The target is a DUF2383 domain-containing protein from Colwellia.

Target sequence: MRFHQIKEIYQHIKDVNREFETFCQQLLKKTKDERLRMFIHYLIDKQDGNNDYLDTLIKSESHKVTDSWVDEDIEHGLAKKFIEYKQQTILSIDEILAINIEIIETINDWLLLIVDLSTNQTVKEHILDLIERQSQQSHKLVHSAHRMDDM

Starting minibinder sequence: SYEEILYENYLKLLSVMKTGPSEENKKILEEVLPIAEEILKEDPGNQSAKVQIKVAKRLLKRMQ

Here is the predicted structure of the unmutated complex.
């Protein structure tokens, strides 16, 4: 994927979050276990909240990130991961949690490369803040899964 | 575990990127890089290790 503005980065992340949300909606059609269904609904709500936050960032003034393309190996790796996820039989909270964490980490790895490529200090600071927010959300997801398992 | 070690490395990389070139940050990168390289040897498909190696090497070149 190629882009010039930080808004395009935020939009790309929204698109990934929507793809995961769609995956979760399809999984709900196949899932009868009530604990797993509750956790999947929680994940869907988190994607909605994440995309609402990204919408607030998109309203910000546009900044250029780079004049060139982003490392597509990270993007192609994520597309392959979604193909693999759709083929899995998911029966536990730990299994869907692992998928969501892997997506968050893949996004953050991609963002780390963009920070490294960026020539704009304001863009670097904004992307670093997003990385930290997403890392905190990943840790909260693990905590939430442990609480549901304890039930 | 590799995940916890890579996460600690990741936080160090973020700190280096936030604070910029310095002798302290150069030493941090010299610590981060071999850790990520060792994990990649043990787990050749580890994407986070690949990214950390790439970023750490680029940052070190900028501090030459």
């Amino acid at each position: 994927m190629r882009f010039h503005q930080i808004k395009e980065i935020y939009q790309h992340i929204k698109d990934v979050n929507r793809e995961f949300e769609t995956f979760c909606q399809q999984l709900l059609k196949k899932t009868k276990d009530e604990r797993l269904r509750m956790f999947i609904h929680y994940l869907i709500d988190k994607q909605d909240g994440n995309n609402d936050y990204l919408d607030t960032l998109i309203k910000s003034e546009s900044h250029k990130v780079t004049d060139s393309w982003v490392d597509e190996d990270i993007e192609h790796g994520l597309a392959k991961k979604f193909i693999e996820y759709k083929q899995q039989t998911i029966l536990s909270i730990d299994e869907i949690l692992a998928i969501n964490i892997e997506i968050i980490e893949t996004i953050n790895d991609w963002l780390l490369l963009i920070v490294d490529l960026s020539t704009n200090q304001t863009v670097k600071e904004h992307i670093l803040d997003l990385i930290e927010r997403q890392s905190q959300q990943s840790h909260k997801l693990v905590h939430s899964a442990h609480r549901m398992d304890d039930m | 575990s590799y995940e916890e070690i890579l996460y600690e490395n990741y936080l160090k990389l973020l700190s280096v990127m936030k604070t910029g070139p310095s002798e302290e940050n150069k030493k941090i990168l010299e610590e981060v890089l071999p850790i990520a390289e060792e994990i990649l040897k043990e787990d050749p498909g580890n994407q986070s290790a690949k990214v950390q190696i790439k970023v750490a090497k680029r940052l070190l070149k900028r501090m030459q």

All structures and effects on binding described here come from computational prediction, not from laboratory measurement.

## Position 54

Is K to Q at binder position 54 predicted to harm or help the complex? Neither; it is roughly neutral. On helix 3, K54 forms a salt bridge with the target's D71 and rests against L113. Glutamine keeps only the L113 contact, while the binder's Y10 gains contact with target N108. The salt bridge appears dispensable, and the starting design remains the template, the best design so far on which each mutant is built.

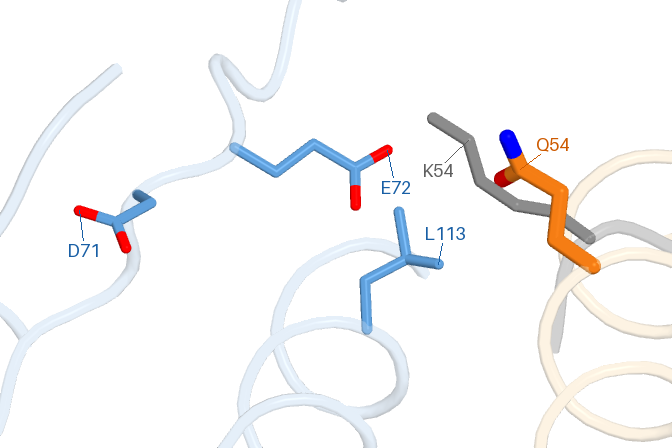
K to Q at position 54 near target D71, E72 and L113, with the old side chain gray, the new one orange and target residues blue. The close-ups each come from a single predicted structure, whose polar contacts are dashed; the text goes by what most predictions agree on, which may be fewer bonds.

## Positions 14 and 17

How do L to I at position 14 and M to Y at position 17 affect the modelled bound state? It is greatly stabilised. Both sit on helix 1. L14 touches only the target's I131, whereas I14 also reaches L128 and E132. Y17 keeps methionine's contacts with target L112, V115, D116 and L128 and adds a hydrogen bond to D116.

Tyrosine plausibly suits a greasy patch with an acid at its edge, though the credit cannot be divided between the replacements. Both enter the template.

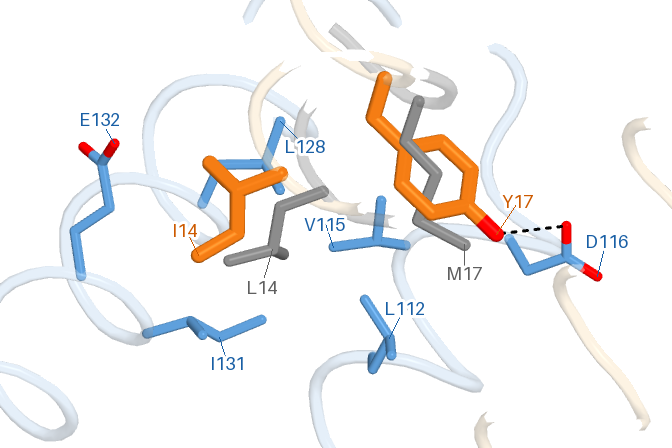
L to I at position 14 and M to Y at position 17, with target L112, V115, D116, L128, I131 and E132.

## Position 11

How does the mutant with L to M at position 11 compare with the template in predicted affinity? It falls short. L11, on helix 1, has no lasting contact with the target, while methionine reaches the target's E132. That added contact does not explain the decline. L11 stays.

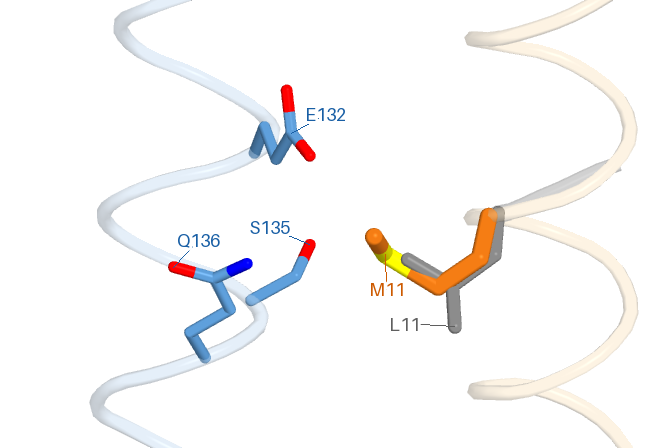
L to M at position 11, with target E132, S135 and Q136.

## Position 18

Is binding predicted to be tighter or looser after K to Q at position 18? Much looser. K18, on helix 1, lies against the target's L128 and forms salt bridges with D129 and E132. The mutant settles in a different pose, with Q18 touching target D73 and hydrogen bonding to its backbone. The positive charge probably helps locate the binder, so lysine is kept.

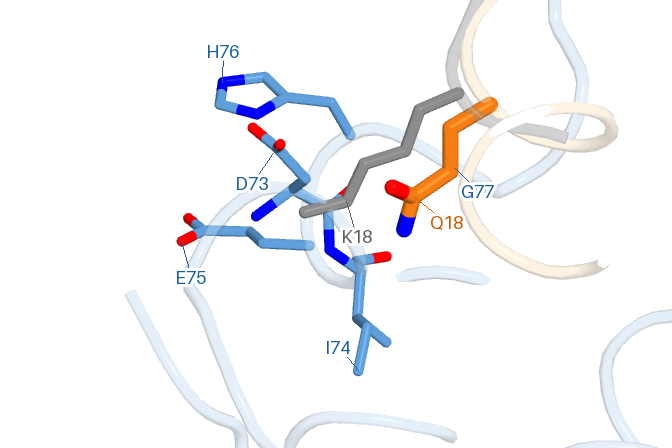
K to Q at position 18, with the old binder laid onto the new pose beside target D73, I74, E75, H76 and G77.

## Position 62

Does modelled binding get worse or better with R to F at position 62? Much worse, most likely. Near the end of helix 3, R62 forms a salt bridge with the target's D116 and a hydrogen bond to its backbone. Phenylalanine can supply neither and makes no consistent contact. The binder's R58 now leans on D116, apparently without compensating. R62 stays.

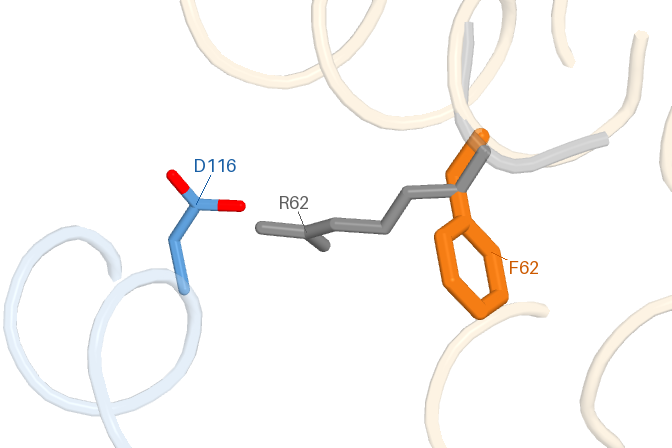
R to F at position 62, with target D116.

## Position 48

What is the expected effect of S to T at position 48? It should enhance binding. S48, on helix 3, hydrogen bonds to the target's D109. Threonine keeps that bond, adds one from its own backbone and nestles against D109, while the binder's K54 regains contact with target L113. The extra methyl group may improve the fit without sacrificing the hydroxyl. T48 joins the template.

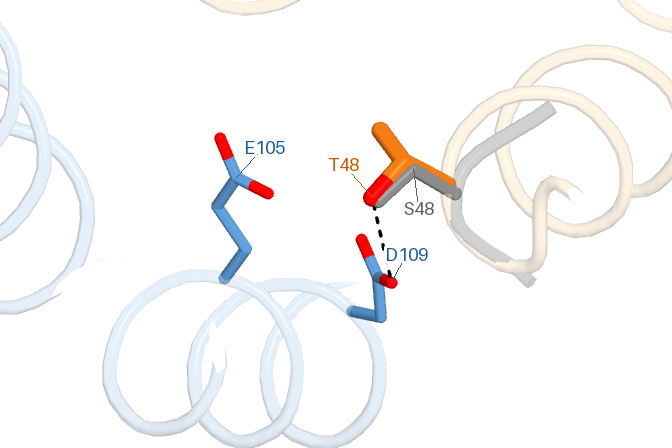
S to T at position 48, with target E105 and D109.

## Positions 13 and 14

Are L to A at position 13 and I to K at position 14 harmful or helpful in the prediction? Very harmful. On helix 1, L13 only grazes the target's L112, and alanine loses even that. I14 fits against target L128, I131 and E132, but in the mutant's altered pose K14 touches E125 and forms a salt bridge with D129. A charge may be ill suited to the largely hydrophobic site, although the alanine could also contribute. Neither is kept.

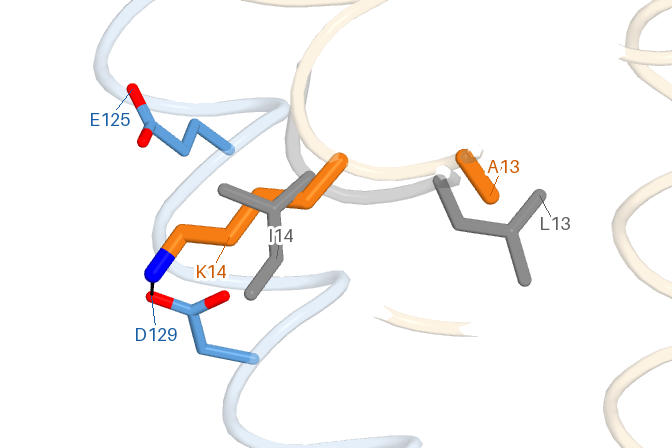
I to K at position 14 and L to A at position 13, with the old binder laid onto the new pose beside target E125 and D129.

## Positions 14 and 17

What do I to L at position 14 and Y to F at position 17 do to the computed bound state? They strongly destabilise it. Leucine again touches only the target's I131. Phenylalanine keeps tyrosine's packing but lacks the hydroxyl that bonds to D116. The binder's Y10 also loses its hydrogen bonds to target D109, and K18 its salt bridge to D129. Either replacement could be responsible, and the template keeps I14 and Y17.

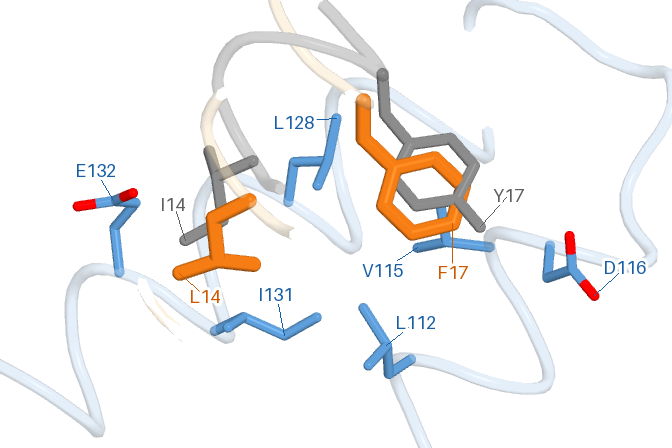
I to L at position 14 and Y to F at position 17, with target L112, V115, D116, L128, I131 and E132.

## Positions 13 and 58

How does predicted affinity compare after L to V at position 13 and R to Q at position 58? It falls below the template's. V13 sits more firmly against the target's L112 than leucine does. On helix 3, however, R58's salt bridge with target D116 dwindles to a faint touch from glutamine, and the binder's K54 loses its bridge to D71. The missing charge is a plausible cause, though it is not tested alone. Both replacements are dropped.

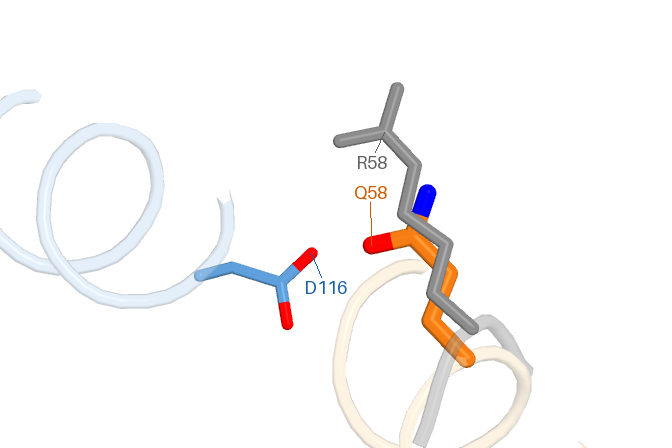
R to Q at position 58, with target D116.

## Positions 10 and 55

Tighter or looser modelled binding after Y to F at position 10 and V to I at position 55? Far looser. On helix 1, F10 still meets the target's N108, L112 and I131 but cannot make tyrosine's hydrogen bonds to D109. On helix 3, I55 adds target L113 to valine's contacts with L112 and D116. The binder's T48 also loses its backbone bond to D109. Weaker pairing with that acid may be the cost, or the larger isoleucine may disturb the fit. The template is unchanged.

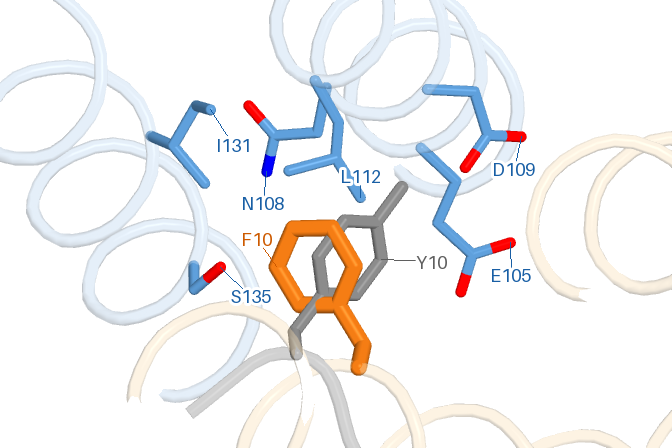
Y to F at position 10, with target E105, N108, D109, L112, I131 and S135.

## Position 4

Is binding predicted to get worse or better with E to M at position 4? Most likely neither. Near the start of helix 1, glutamate hydrogen bonds to the target's H139, while methionine simply lies against it. The two kinds of contact seem interchangeable here, and E4 stays.

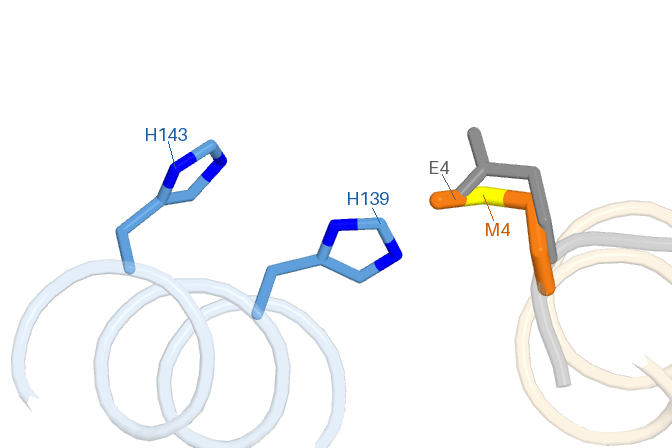
E to M at position 4, with target H139 and H143.

## Position 4 again

What effect is expected from E to R at position 4? Essentially none. Arginine gives up the hydrogen bond and only brushes the target's H139, and the binder's K54 slips off target L113. Tolerance of a reversed charge suggests that this position contributes little. The template keeps E4.

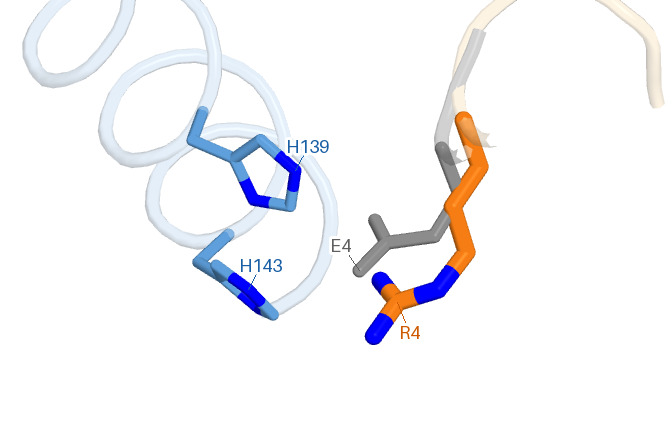
E to R at position 4, with target H139 and H143.

## Back to position 48

Is T to Q at position 48 predicted to harm or help? It is very harmful. T48 sits snugly against the target's D109 and hydrogen bonds to it. The mutant cannot be placed reliably on the target, so its contacts are unknown. Glutamine may be too long for this close approach, and T48 stays.

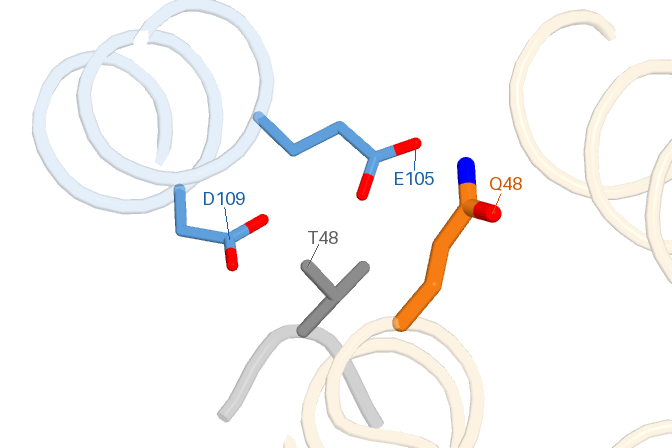
T to Q at position 48, with target E105 and D109.

## Position 10

How does Y to R at position 10 affect the modelled bound state? It is greatly stabilised. Y10 touches the target's N108, L112 and I131 and hydrogen bonds to D109. Arginine keeps the I131 contact, forms salt bridges with E105 and D109, and hydrogen bonds to S135. Its charged tip appears to suit these neighbouring acids better than a hydroxyl does, while its long stem still offers nonpolar surface. R10 enters the template.

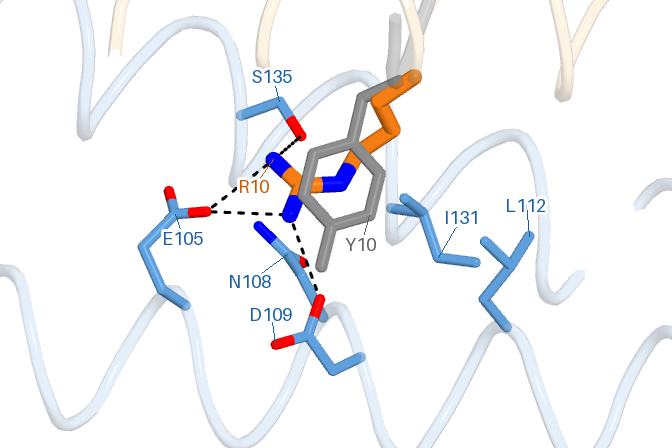
Y to R at position 10, with target E105, N108, D109, L112, I131 and S135.

## Positions 17 and 48

How does the mutant with Y to K at position 17 and T to K at position 48 compare in predicted affinity? It falls far short of the template. K17 still touches the target's L112, V115 and L128 and forms a salt bridge with D116, but the binder's R58 loses its own bridge to that acid. K48 abandons target D109 for a salt bridge with E105. The new charge pairs seem a poor exchange for the ring and the short hydroxyl side chain, though their effects cannot be separated. Neither is kept.

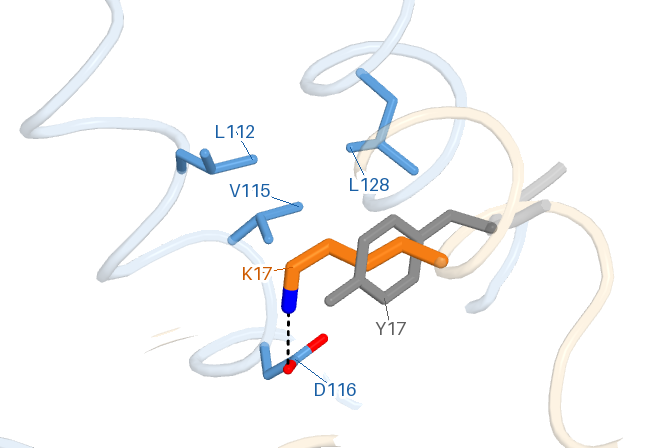
Y to K at position 17, with target L112, V115, D116 and L128.

## Position 48 once more

Is predicted binding tighter or looser after T to I at position 48? Much looser. Isoleucine touches the target's E105 and D109, but the hydrogen bonds to D109 vanish, as does the binder Y17's backbone bond to target Q121. Since isoleucine is branched like threonine, the result suggests that the hydroxyl and small size matter more than branching. T48 stays.

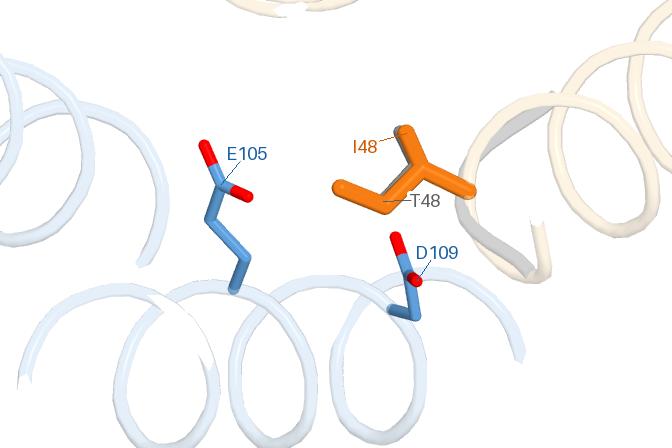
T to I at position 48, with target E105 and D109.

## Positions 7 and 55

Does computed binding get worse or better with Y to S at position 7 and V to R at position 55? Far worse, most likely. In the template, Y7 on helix 1 covers the target's S135 and H139, and V55 fits against L112 and D116. The mutant yields no trustworthy bound arrangement. Removing the ring or crowding valine's site could each be responsible, and both replacements are discarded.

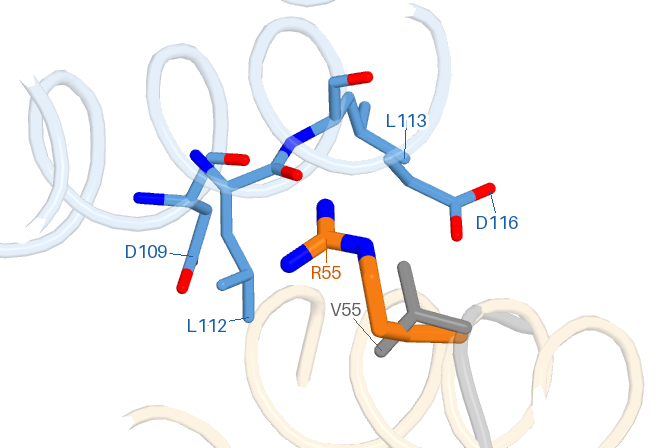
V to R at position 55, with the mutant laid onto the template's pose beside target D109, L112, L113 and D116.

## Positions 4 and 17

What is the expected effect of E to W at position 4 and Y to S at position 17? They should sharply diminish binding. W4 touches the target's H139 without glutamate's hydrogen bond. Of tyrosine's broad contacts, S17 keeps only target L128, and the binder's R10 loses its bond to S135. Given the earlier tolerance at position 4, serine is the likelier cause, although tryptophan is not tested alone. The template stands.

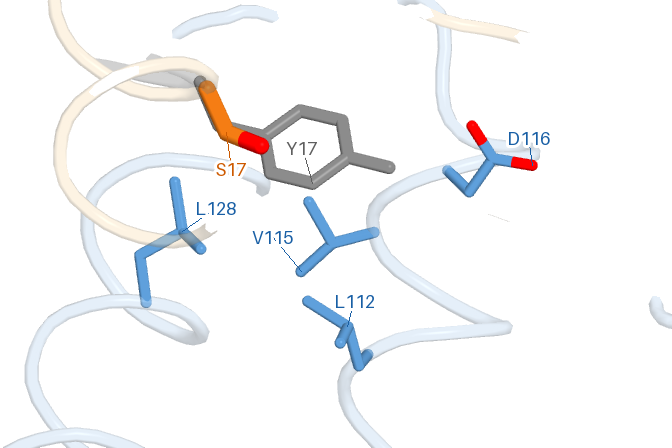
Y to S at position 17, with target L112, V115, D116 and L128.

## What the target wants

Which design is best overall? It is the one carrying Y to R at position 10, L to I at position 14, M to Y at position 17 and S to T at position 48. It is predicted to bind far better than the starting design, with a confidently modelled interface.

Final sequence: SYEEILYENRLKLISVYKTGPSEENKKILEEVLPIAEEILKEDPGNQTAKVQIKVAKRLLKRMQ

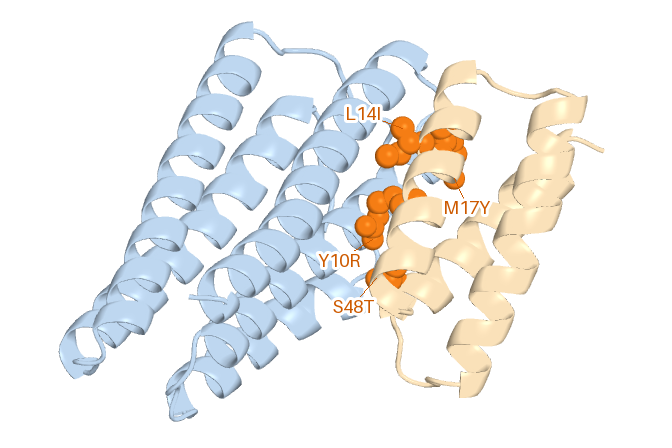
The final complex, with the target pale blue, the binder pale orange and side chains that differ from the start shown as orange spheres.

What do the predictions favor in a binder? They favor hydrophobic packing bordered by well-placed positive charges. On helix 1, I14 and Y17, supported as a pair, cover the target's L112, V115, L128 and I131, with the tyrosine hydroxyl reaching D116. Binder R10 pairs with target E105 and D109, and K18 with D129 and E132. On helix 3, R62 and probably R58 need their charge for target D116, while position 48 wants a small hydroxyl side chain, preferably threonine, against D109. Binder Y7, V51 and V55 supply further packing, though none is tested alone.

What do they advise against? Avoid removing the charge at binder positions 18 or 62, placing longer or nonpolar side chains at 48, or putting methionine at 11. Mutants that lose the tyrosine at 17 or add a charge at 14 or 55 also fare poorly, always alongside a second replacement. Positions 4 and 54 appear more forgiving, but no replacement tried there brings a predicted gain.